Nanobody mutations against a putative N-(deoxy)ribosyltransferase-like protein

The target is a putative N-(deoxy)ribosyltransferase-like protein from Pseudomonadota.

Target sequence: MKRIYVAGPMSGLPELNYPAFNAKTAELRAAGHHVENPAENDPPKCESWLGYMRLSVAQIATCDAIYLLPGWSKSKGACIEHQLAVGLGLEVITAQIQEYEASHG

Starting nanobody, numbered sequentially along the chain: QVQLVESGGALVQPGGSLRLSCAASGFLSYILYIRWYRQAPGKEREWVAAIFIPRNTATYEDSVKGRFTISRDDARNTVYLQMNSLKPEDTAVYYCAARLPFEDGDAGPRDGYDHWGQGTQVTVSS

Modelled complex:
Amino acid sequence: MKRIYVAGPMSGLPELNYPAFNAKTAELRAAGHHVENPAENDPPKCESWLGYMRLSVAQIATCDAIYLLPGWSKSKGACIEHQLAVGLGLEVITAQIQEYEASHG
Amino acid sequence: QVQLVESGGALVQPGGSLRLSCAASGFLSYILYIRWYRQAPGKEREWVAAIFIPRNTATYEDSVKGRFTISRDDARNTVYLQMNSLKPEDTAVYYCAARLPFEDGDAGPRDGYDHWGQGTQVTVSS
């Protein structure tokens, strides 16, 4: 059992990409993990990208691992979260299956 | 940018019901919030209700809770405010407003000012 933070792109996507965050969270919880899913957070009072990032930083600090959704490397927020996770020594998990299927489709 | 058109305002008796519509020119899925405000003559505009689109969750001001309900129709890109058990104090011009998503790196809502409709008059009188 691990405590996993789910990271990925939000800005510029419909519904802030919440369906992708929620689907991966359900999968990881079914596997017996605790999941910090930013799509389940109440919106920050300031309603800004920075407000969401501050919530994310606090959540990541409590985790053992970070799961990186497809498209994370092109997201400023997810890249910051990844850098923090690496600096804190968290296990890094990627969406290898989706990337593999997209490259062989 | 998104344009909003409210409709459905009317004169009704106390205890009556109305459904207001807020039709958006673009897809609702690219909007962060739709909020309803109202302004009675001589008073400041006040928040009434909101829907946070990404989680499809609605919140309400205390005086309307249990009487007003937000719903949405994505096919029509429209949000509704169902108003039941209307009271004379509900008399106001009702506005809908849209909050658009932020861009990466934004420290605050610079481009996040609400886009407003023109308003629709609701009058509750015997």
């Amino acid at each position: 059992m691990k405590r996993i933070y789910v990271a990925g792109p939000m800005s510029g996507l419909p519904e802030l990409n919440y369906p992708a965050f929620n689907a991966k969270t359900a999968e990881l919880r079914a596997a017996g993990h605790h999941v910090e899913n930013p799509a389940e957070n109440d919106p920050p009072k300031c309603e800004s990208w920075l407000g969401y990032m501050r919530l994310s930083v606090a959540q990541i600090a409590t985790c053992d691992a970070i799961y990186l959704l497809p498209g994370w490397s092109k997201s400023k927020g997810a890249c910051i979260e990844h850098q923090l996770a690496v600096g804190l020594g968290l296990e890094v998990i990627t969406a290898q299956i989706q990337e593999y299927e997209a490259s062989h489709g | 940018q998104v344009q909003l058109v409210e409709s459905g305002g009317a004169l009704v008796q106390p205890g009556g019901s109305l459904r207001l519509s807020c039709a958006a020119s673009g897809f609702l899925s690219y909007i962060l919030y739709i909020r309803w405000y109202r302004q009675a003559p001589g008073k400041e505009r006040e928040w009434v209700a909101a829907i946070f689109i990404p989680r499809n969750t609605a919140t309400y001001e205390d005086s309307v809770k249990g009487r007003f309900t937000i719903s949405r129709d994505d096919a029509r890109n429209t949000v509704y405010l169902q108003m039941n058990s209307l009271k004379p104090e509900d008399t106001a011009v009702y506005y809908c407003a849209a909050r658009l998503p932020f861009e990466d790196g934004d420290a605050g809502p610079r481009d996040g000012y609400d886009h407003w409709g023109q308003g629709t008059q609701v009058t509750v009188s015997s």

Every structure and binding outcome here is a computed prediction, not a measurement.

Trial 1. Problem: What happens to predicted binding if we make Pro54→Val in the binder's CDR2? Solution: It weakens, so we keep the starting design. Pro54 rests against the target's Glu15, Leu16 and Tyr18, while the valine variant cannot be placed reliably. Proline's ring may hold the loop in a shape that fits this patch.

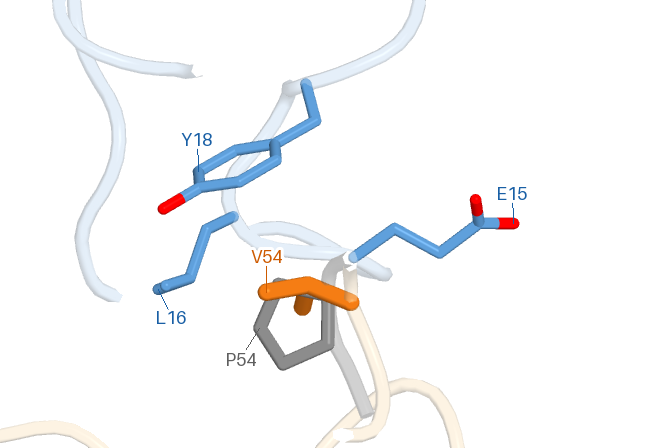
Pro54→Val, with the old side chain gray, the new one orange, and target residues Glu15, Leu16 and Tyr18 blue. Each close-up shows one of several predicted models, with close polar atoms joined by dashes; the text counts only contacts that most of the models share.

Trial 2. Problem: Does Tyr30→Glu in CDR1 leave predicted binding better or worse? Solution: Far worse. Tyr30 lies against the target's Pro14, and with glutamate no dependable complex emerges. Aromatic rings stack well on proline, so a flexible, charged side chain is probably a poor substitute.

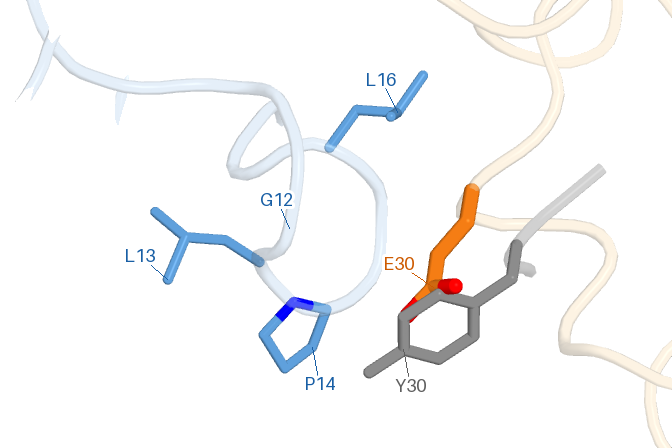
Tyr30→Glu beside target residues Gly12, Leu13, Pro14 and Leu16.

Trial 3. Problem: True or false: Asp104→Ala in CDR3 raises predicted affinity. Solution: False; it falls steeply. Asp104 hydrogen-bonds to the target's Ser11 and Trp49 and sits against Trp49 and Lys76. The variant's placement is uncertain, plausibly because a methyl group can neither accept hydrogen bonds nor complement the nearby lysine's charge.

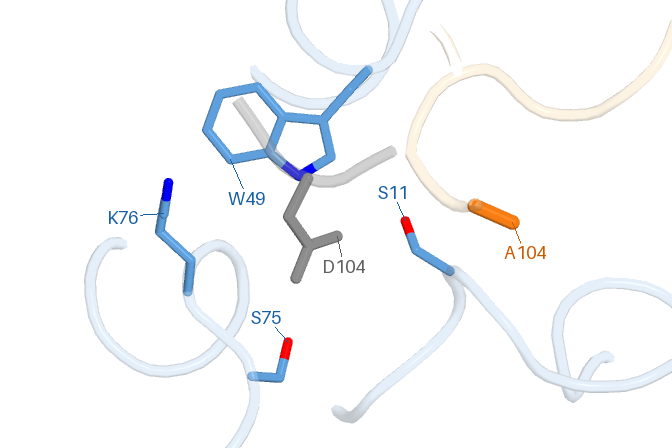
Asp104→Ala laid onto the earlier design's pose, with target residues Ser11, Trp49, Ser75 and Lys76.

Trial 4. Problem: What does Glu103→Pro in CDR3 do to modelled binding? Solution: It becomes much weaker. Glu103 only grazes the target's Trp49, so its contacts do not explain why the variant lacks a reliable fit. Proline may bend the backbone and displace the binder's neighbouring Asp104 and Phe102, the latter lying against target Ser48, Trp49 and Tyr52.

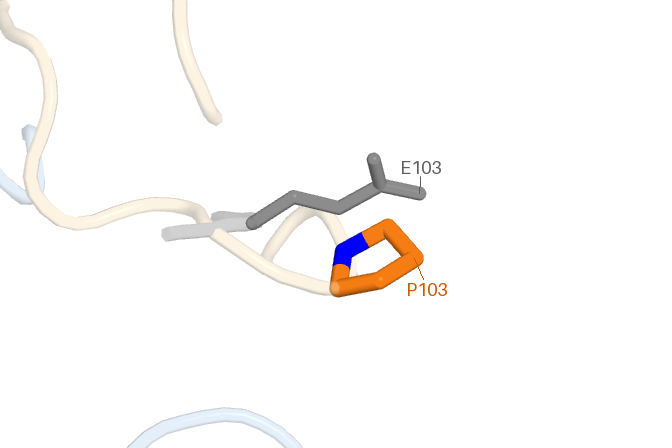
Glu103→Pro laid onto the earlier design's pose, with no target residue close enough to draw.

Trial 5. Problem: Tell me whether Asp106→Glu in CDR3 makes predicted binding better or worse. Solution: Neither; it looks about equal, and Asp106 stays. Aspartate brushes the target's Ser48, Trp49 and Leu50, and glutamate still brushes the last two. Lengthening an acid at this peripheral position seems to matter little.

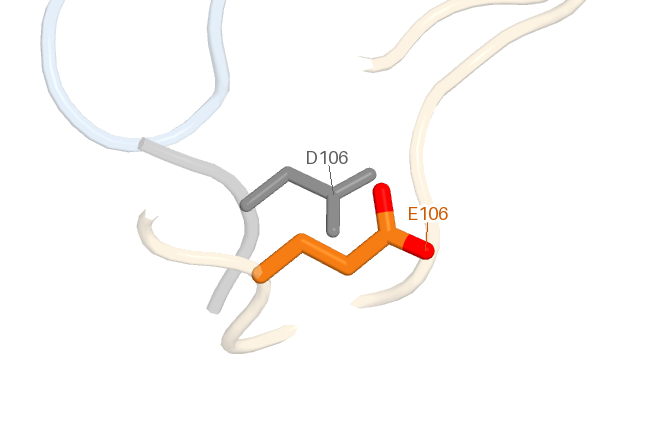
Asp106→Glu, with no target residue near enough to show.

Trial 6. Problem: True or false: Pro54→Leu, Ala107→Leu and Gly108→Pro together boost expected affinity. Solution: False; it drops sharply, and no trustworthy arrangement is found. The proline that met target Glu15, Leu16 and Tyr18 is gone, while CDR3 gains bulk and stiffness where it skimmed target Ser48 and Leu50. Trial 1 makes position 54 a suspect, but any of the three could contribute.

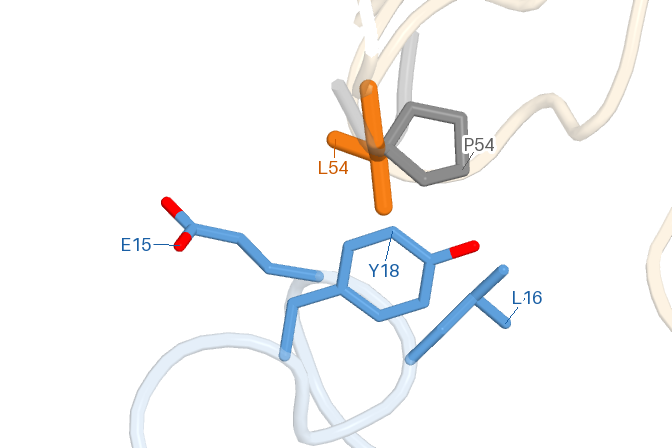
Pro54→Leu with target residues Glu15, Leu16 and Tyr18.

Trial 7. Problem: What happens to computed binding with Arg35→Asn, Glu103→Gln and Asp104→Tyr? Solution: It gets far weaker, leaving the binder's position uncertain. Arg35 in CDR1 forms a salt bridge with target Glu47, which neutral asparagine cannot do. Tyrosine may also be too large for Asp104's place by target Ser11, Trp49 and Lys76. Glu103 has little contact to lose, though the effects cannot be separated.

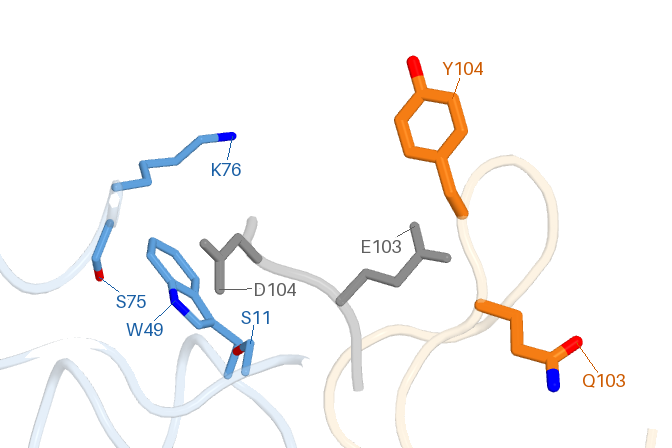
Asp104→Tyr and Glu103→Gln laid onto the earlier design's pose, with target residues Ser11, Trp49, Ser75 and Lys76.

Trial 8. Problem: Is predicted binding better or worse after Tyr33→Arg, Pro54→Lys and Gly105→Val? Solution: Much worse, so the start remains the best design so far. There, Tyr33 leans on target Glu47, Pro54 fills its patch around target Leu16, and Gly105 lightly meets target Trp49 and Lys76. The variant gives no credible complex to inspect. Replacing proline or glycine could reshape a loop, but no single mutation can be blamed.

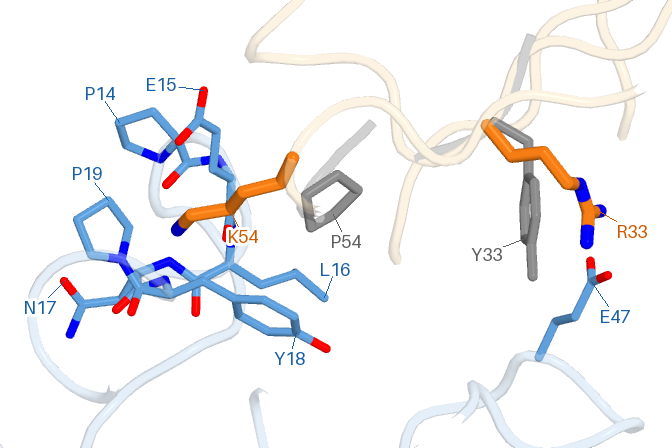
Pro54→Lys and Tyr33→Arg laid onto the earlier design's pose, with target residues including Glu15, Leu16, Tyr18 and Glu47.

Trial 9. Problem: True or false: Ala107→Thr, Arg110→Ser and Asp111→Gly in CDR3 increase predicted affinity. Solution: True, and all three carry forward. Thr107 settles against target Leu50, which alanine only skimmed. Binder positions 110 and 111, previously without lasting contacts, now brush the target loop from Cys46 to Ser48. The binder's Asp104 loses its hydrogen bond to Ser11 but gains contact with Ser75 and a hydrogen bond to the Gly77 backbone. Together, the mutations may let CDR3 seat more closely.

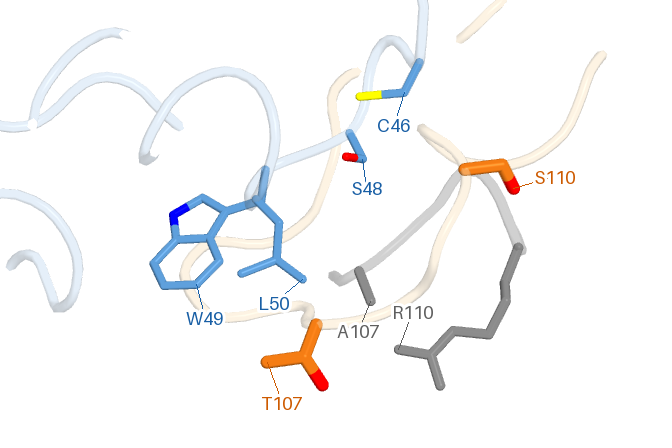
Ala107→Thr and Arg110→Ser with target residues Cys46, Ser48, Trp49 and Leu50.

Trial 10. Problem: How does predicted binding respond if we add Gly108→Ser? Solution: It improves, making this the best design so far. Either residue makes only glancing contact with target Ser48 and Leu50, but the backbone of the binder's Asp104 now hydrogen-bonds to target Ser11. Serine is less flexible than glycine and may help indirectly by steadying the loop.

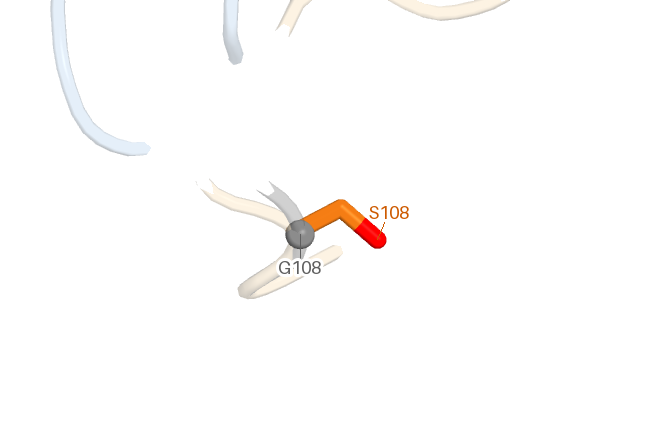
Gly108→Ser, with no target residue within drawing distance.

Trial 11. Problem: Tell me whether Pro54→Leu, Arg99→Lys and Asp104→Ser leave modelled binding better or worse than in the best design so far. Solution: Far worse, with no convincing placement. Two positions already seen to be sensitive change along with Arg99, which forms a salt bridge with target Glu47. Lysine keeps that charge with less reach, and serine probably cannot reproduce Asp104's hydrogen bonds. Each mutation's share is unknown.

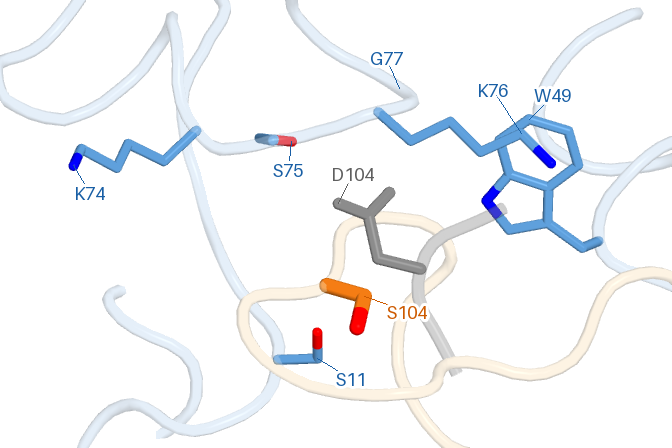
Asp104→Ser with target residues including Ser11, Trp49, Lys76 and Gly77.

Trial 12. Problem: True or false: Ser108→Asp lifts computed affinity. Solution: False; it stays about level, and we keep serine. Faint contact with target Ser48 persists, while that with Leu50 disappears. Position 108 appears to accept either small polar residue, consistent with an effect on loop shape.

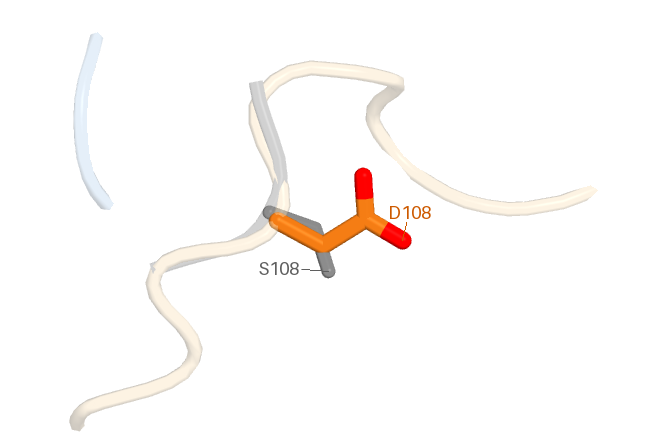
Ser108→Asp, with no target residue close enough to appear.

Trial 13. Problem: What happens to expected binding if we go with Gly111→Ser? Solution: It is roughly unchanged, so glycine remains. Gly111 by now shares a backbone-to-backbone hydrogen bond with target Cys46, whereas serine only brushes Cys46, Glu47 and Ser48. That bond apparently contributes little on its own.

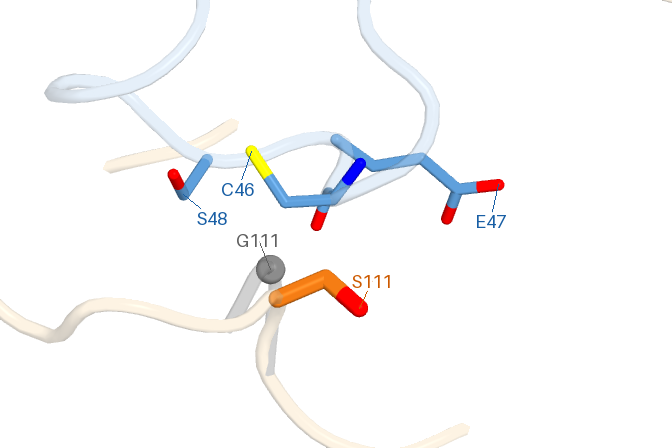
Gly111→Ser beside target residues Cys46, Glu47 and Ser48.

Trial 14. Problem: Does Asp104→Gln make predicted binding better or worse? Solution: Much worse. Glutamine keeps the hydrogen bonds to the backbone of target Lys76 and Gly77 and adds one to Ser75. However, the bonds to Ser11 and Trp49 go, as does the packing against Lys76. The site seems to prefer a short, negatively charged side chain, and polarity alone does not suffice.

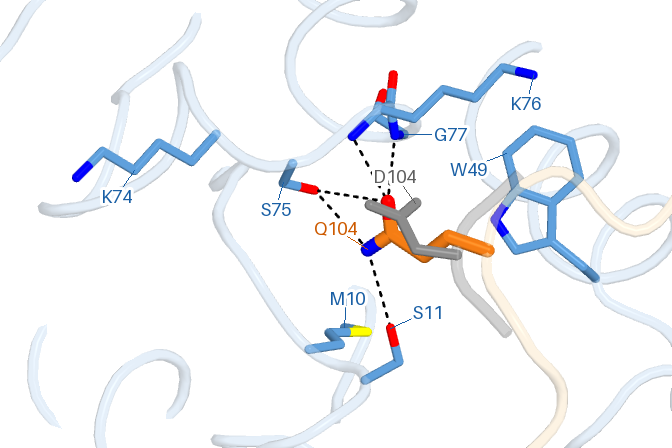
Asp104→Gln with target residues including Ser11, Trp49, Ser75, Lys76 and Gly77.

Trial 15. Problem: True or false: Tyr33→Arg alone boosts predicted affinity. Solution: True; it goes up, and the mutation joins the best design so far. Tyrosine rests against target Pro43 and Glu47, whereas arginine forms a salt bridge with Glu47. The binder's Leu32 also gains contact with that glutamate. Positive charge probably suits this acid better than an aromatic ring does. The loss in trial 8 therefore likely came from the accompanying mutations, although CDR3 also differed then.

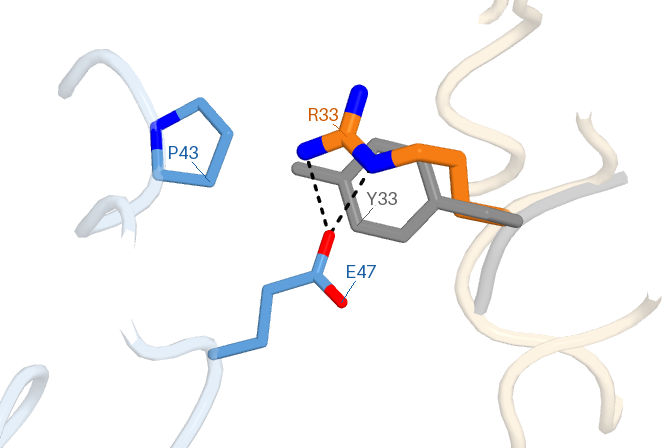
Tyr33→Arg with target residues Pro43 and Glu47.

Trial 16. Problem: What do Arg55→Lys, Thr107→Gly and Gly112→Ala do to modelled binding? Solution: They weaken it greatly. In CDR2, Lys55 preserves arginine's contacts with the target: packing against Tyr18, a hydrogen bond to the Glu40 backbone and a salt bridge with Asp42. Position 107 loses a light touch on target Trp49, position 112 has no persistent contact either way, and the binder's Leu32 leaves Glu47. These small differences do not explain so large a loss.

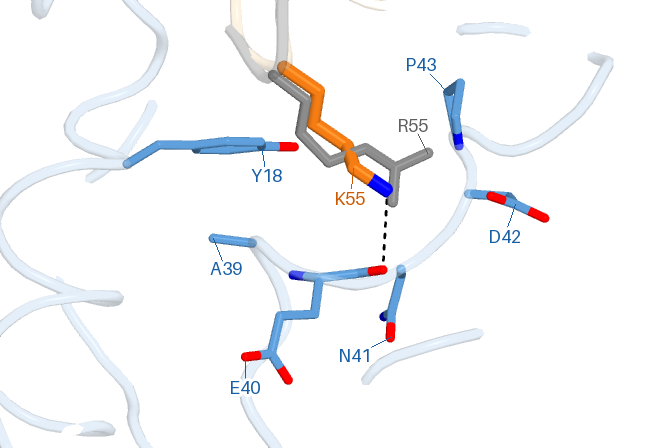
Arg55→Lys with target residues including Tyr18, Glu40 and Asp42.

Trial 17. Problem: Tell me whether Ser110→Thr leaves computed binding better or worse. Solution: Neither; it is about the same, and serine stays. Both residues just reach target Cys46 and Ser48, so the extra methyl group seems to find nothing to grip or obstruct.

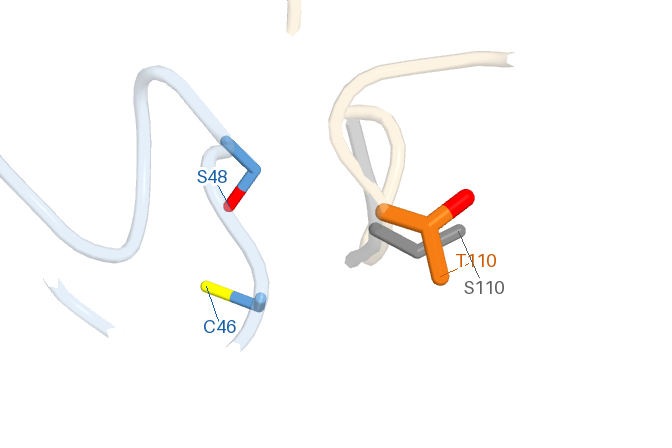
Ser110→Thr near target residues Cys46 and Ser48.

Trial 18. Problem: True or false: Ser29→Phe in CDR1 raises expected affinity. Solution: False; it falls a long way. Phenylalanine retains serine's contact with target Pro14 and its backbone hydrogen bond with Glu15, and even adds packing against Glu15. Yet in CDR3, Asp104 and Gly111 lose their backbone hydrogen bonds to target Ser11 and Cys46, respectively. The bulky ring may shift the whole binder, trading a local gain for a poorer fit elsewhere.

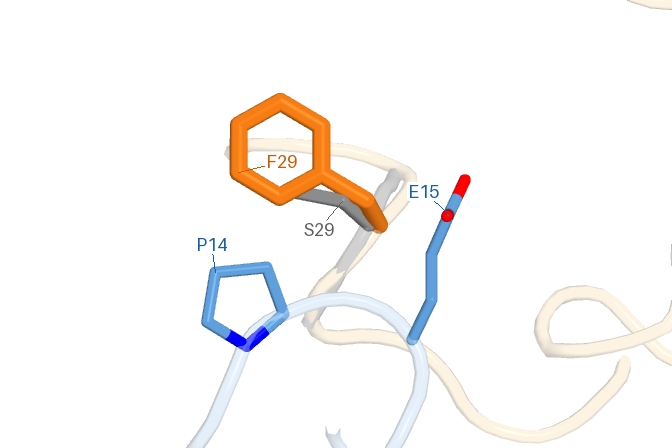
Ser29→Phe with target residues Pro14 and Glu15.

The best design overall is that of trial 15. It carries Tyr33→Arg, Ala107→Thr, Gly108→Ser, Arg110→Ser and Asp111→Gly, has a confidently modelled interface, and is predicted to bind far better than the start.

Final sequence: QVQLVESGGALVQPGGSLRLSCAASGFLSYILRIRWYRQAPGKEREWVAAIFIPRNTATYEDSVKGRFTISRDDARNTVYLQMNSLKPEDTAVYYCAARLPFEDGDTSPSGGYDHWGQGTQVTVSS

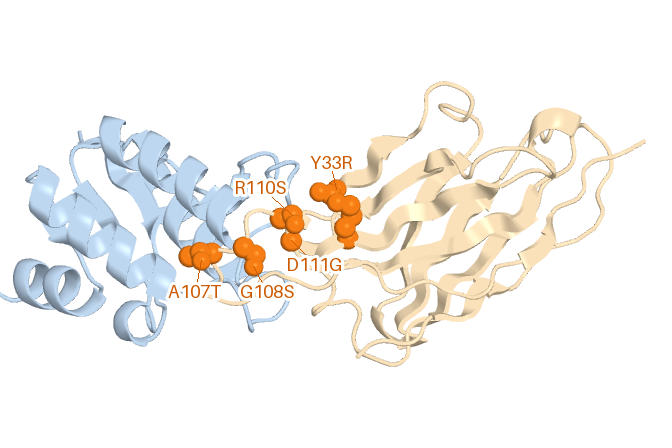
The final complex, with the target pale blue, the binder pale orange and side chains that differ from the start as orange spheres.

What, then, does this target want from a binder? The predictions favor positive charge facing its acidic loop residues: binder Arg33, Arg35 and Arg99 around Glu47, Arg55 at Asp42, and framework Arg72 at Glu15. They favor aspartate at binder position 104, hydrogen-bonded among target Ser11, Trp49, Lys76 and Gly77, where both alanine and glutamine fare far worse.

Rings supply much of the modelled packing. The binder's Tyr30 meets Leu13 and Pro14, and its Pro54 meets Glu15, Leu16 and Tyr18. Its Phe52 lies on Pro43 and its Phe102 against Leu16, Trp49 and Tyr52, though no trial varies either phenylalanine. Along the edge of CDR3, the predictions favor small residues: Thr107, Ser110 and Gly111 as a group, with serine or aspartate at 108.

They argue against a bulky ring at binder position 29, glutamate at 30, proline at 103, and replacing Pro54 or Asp104.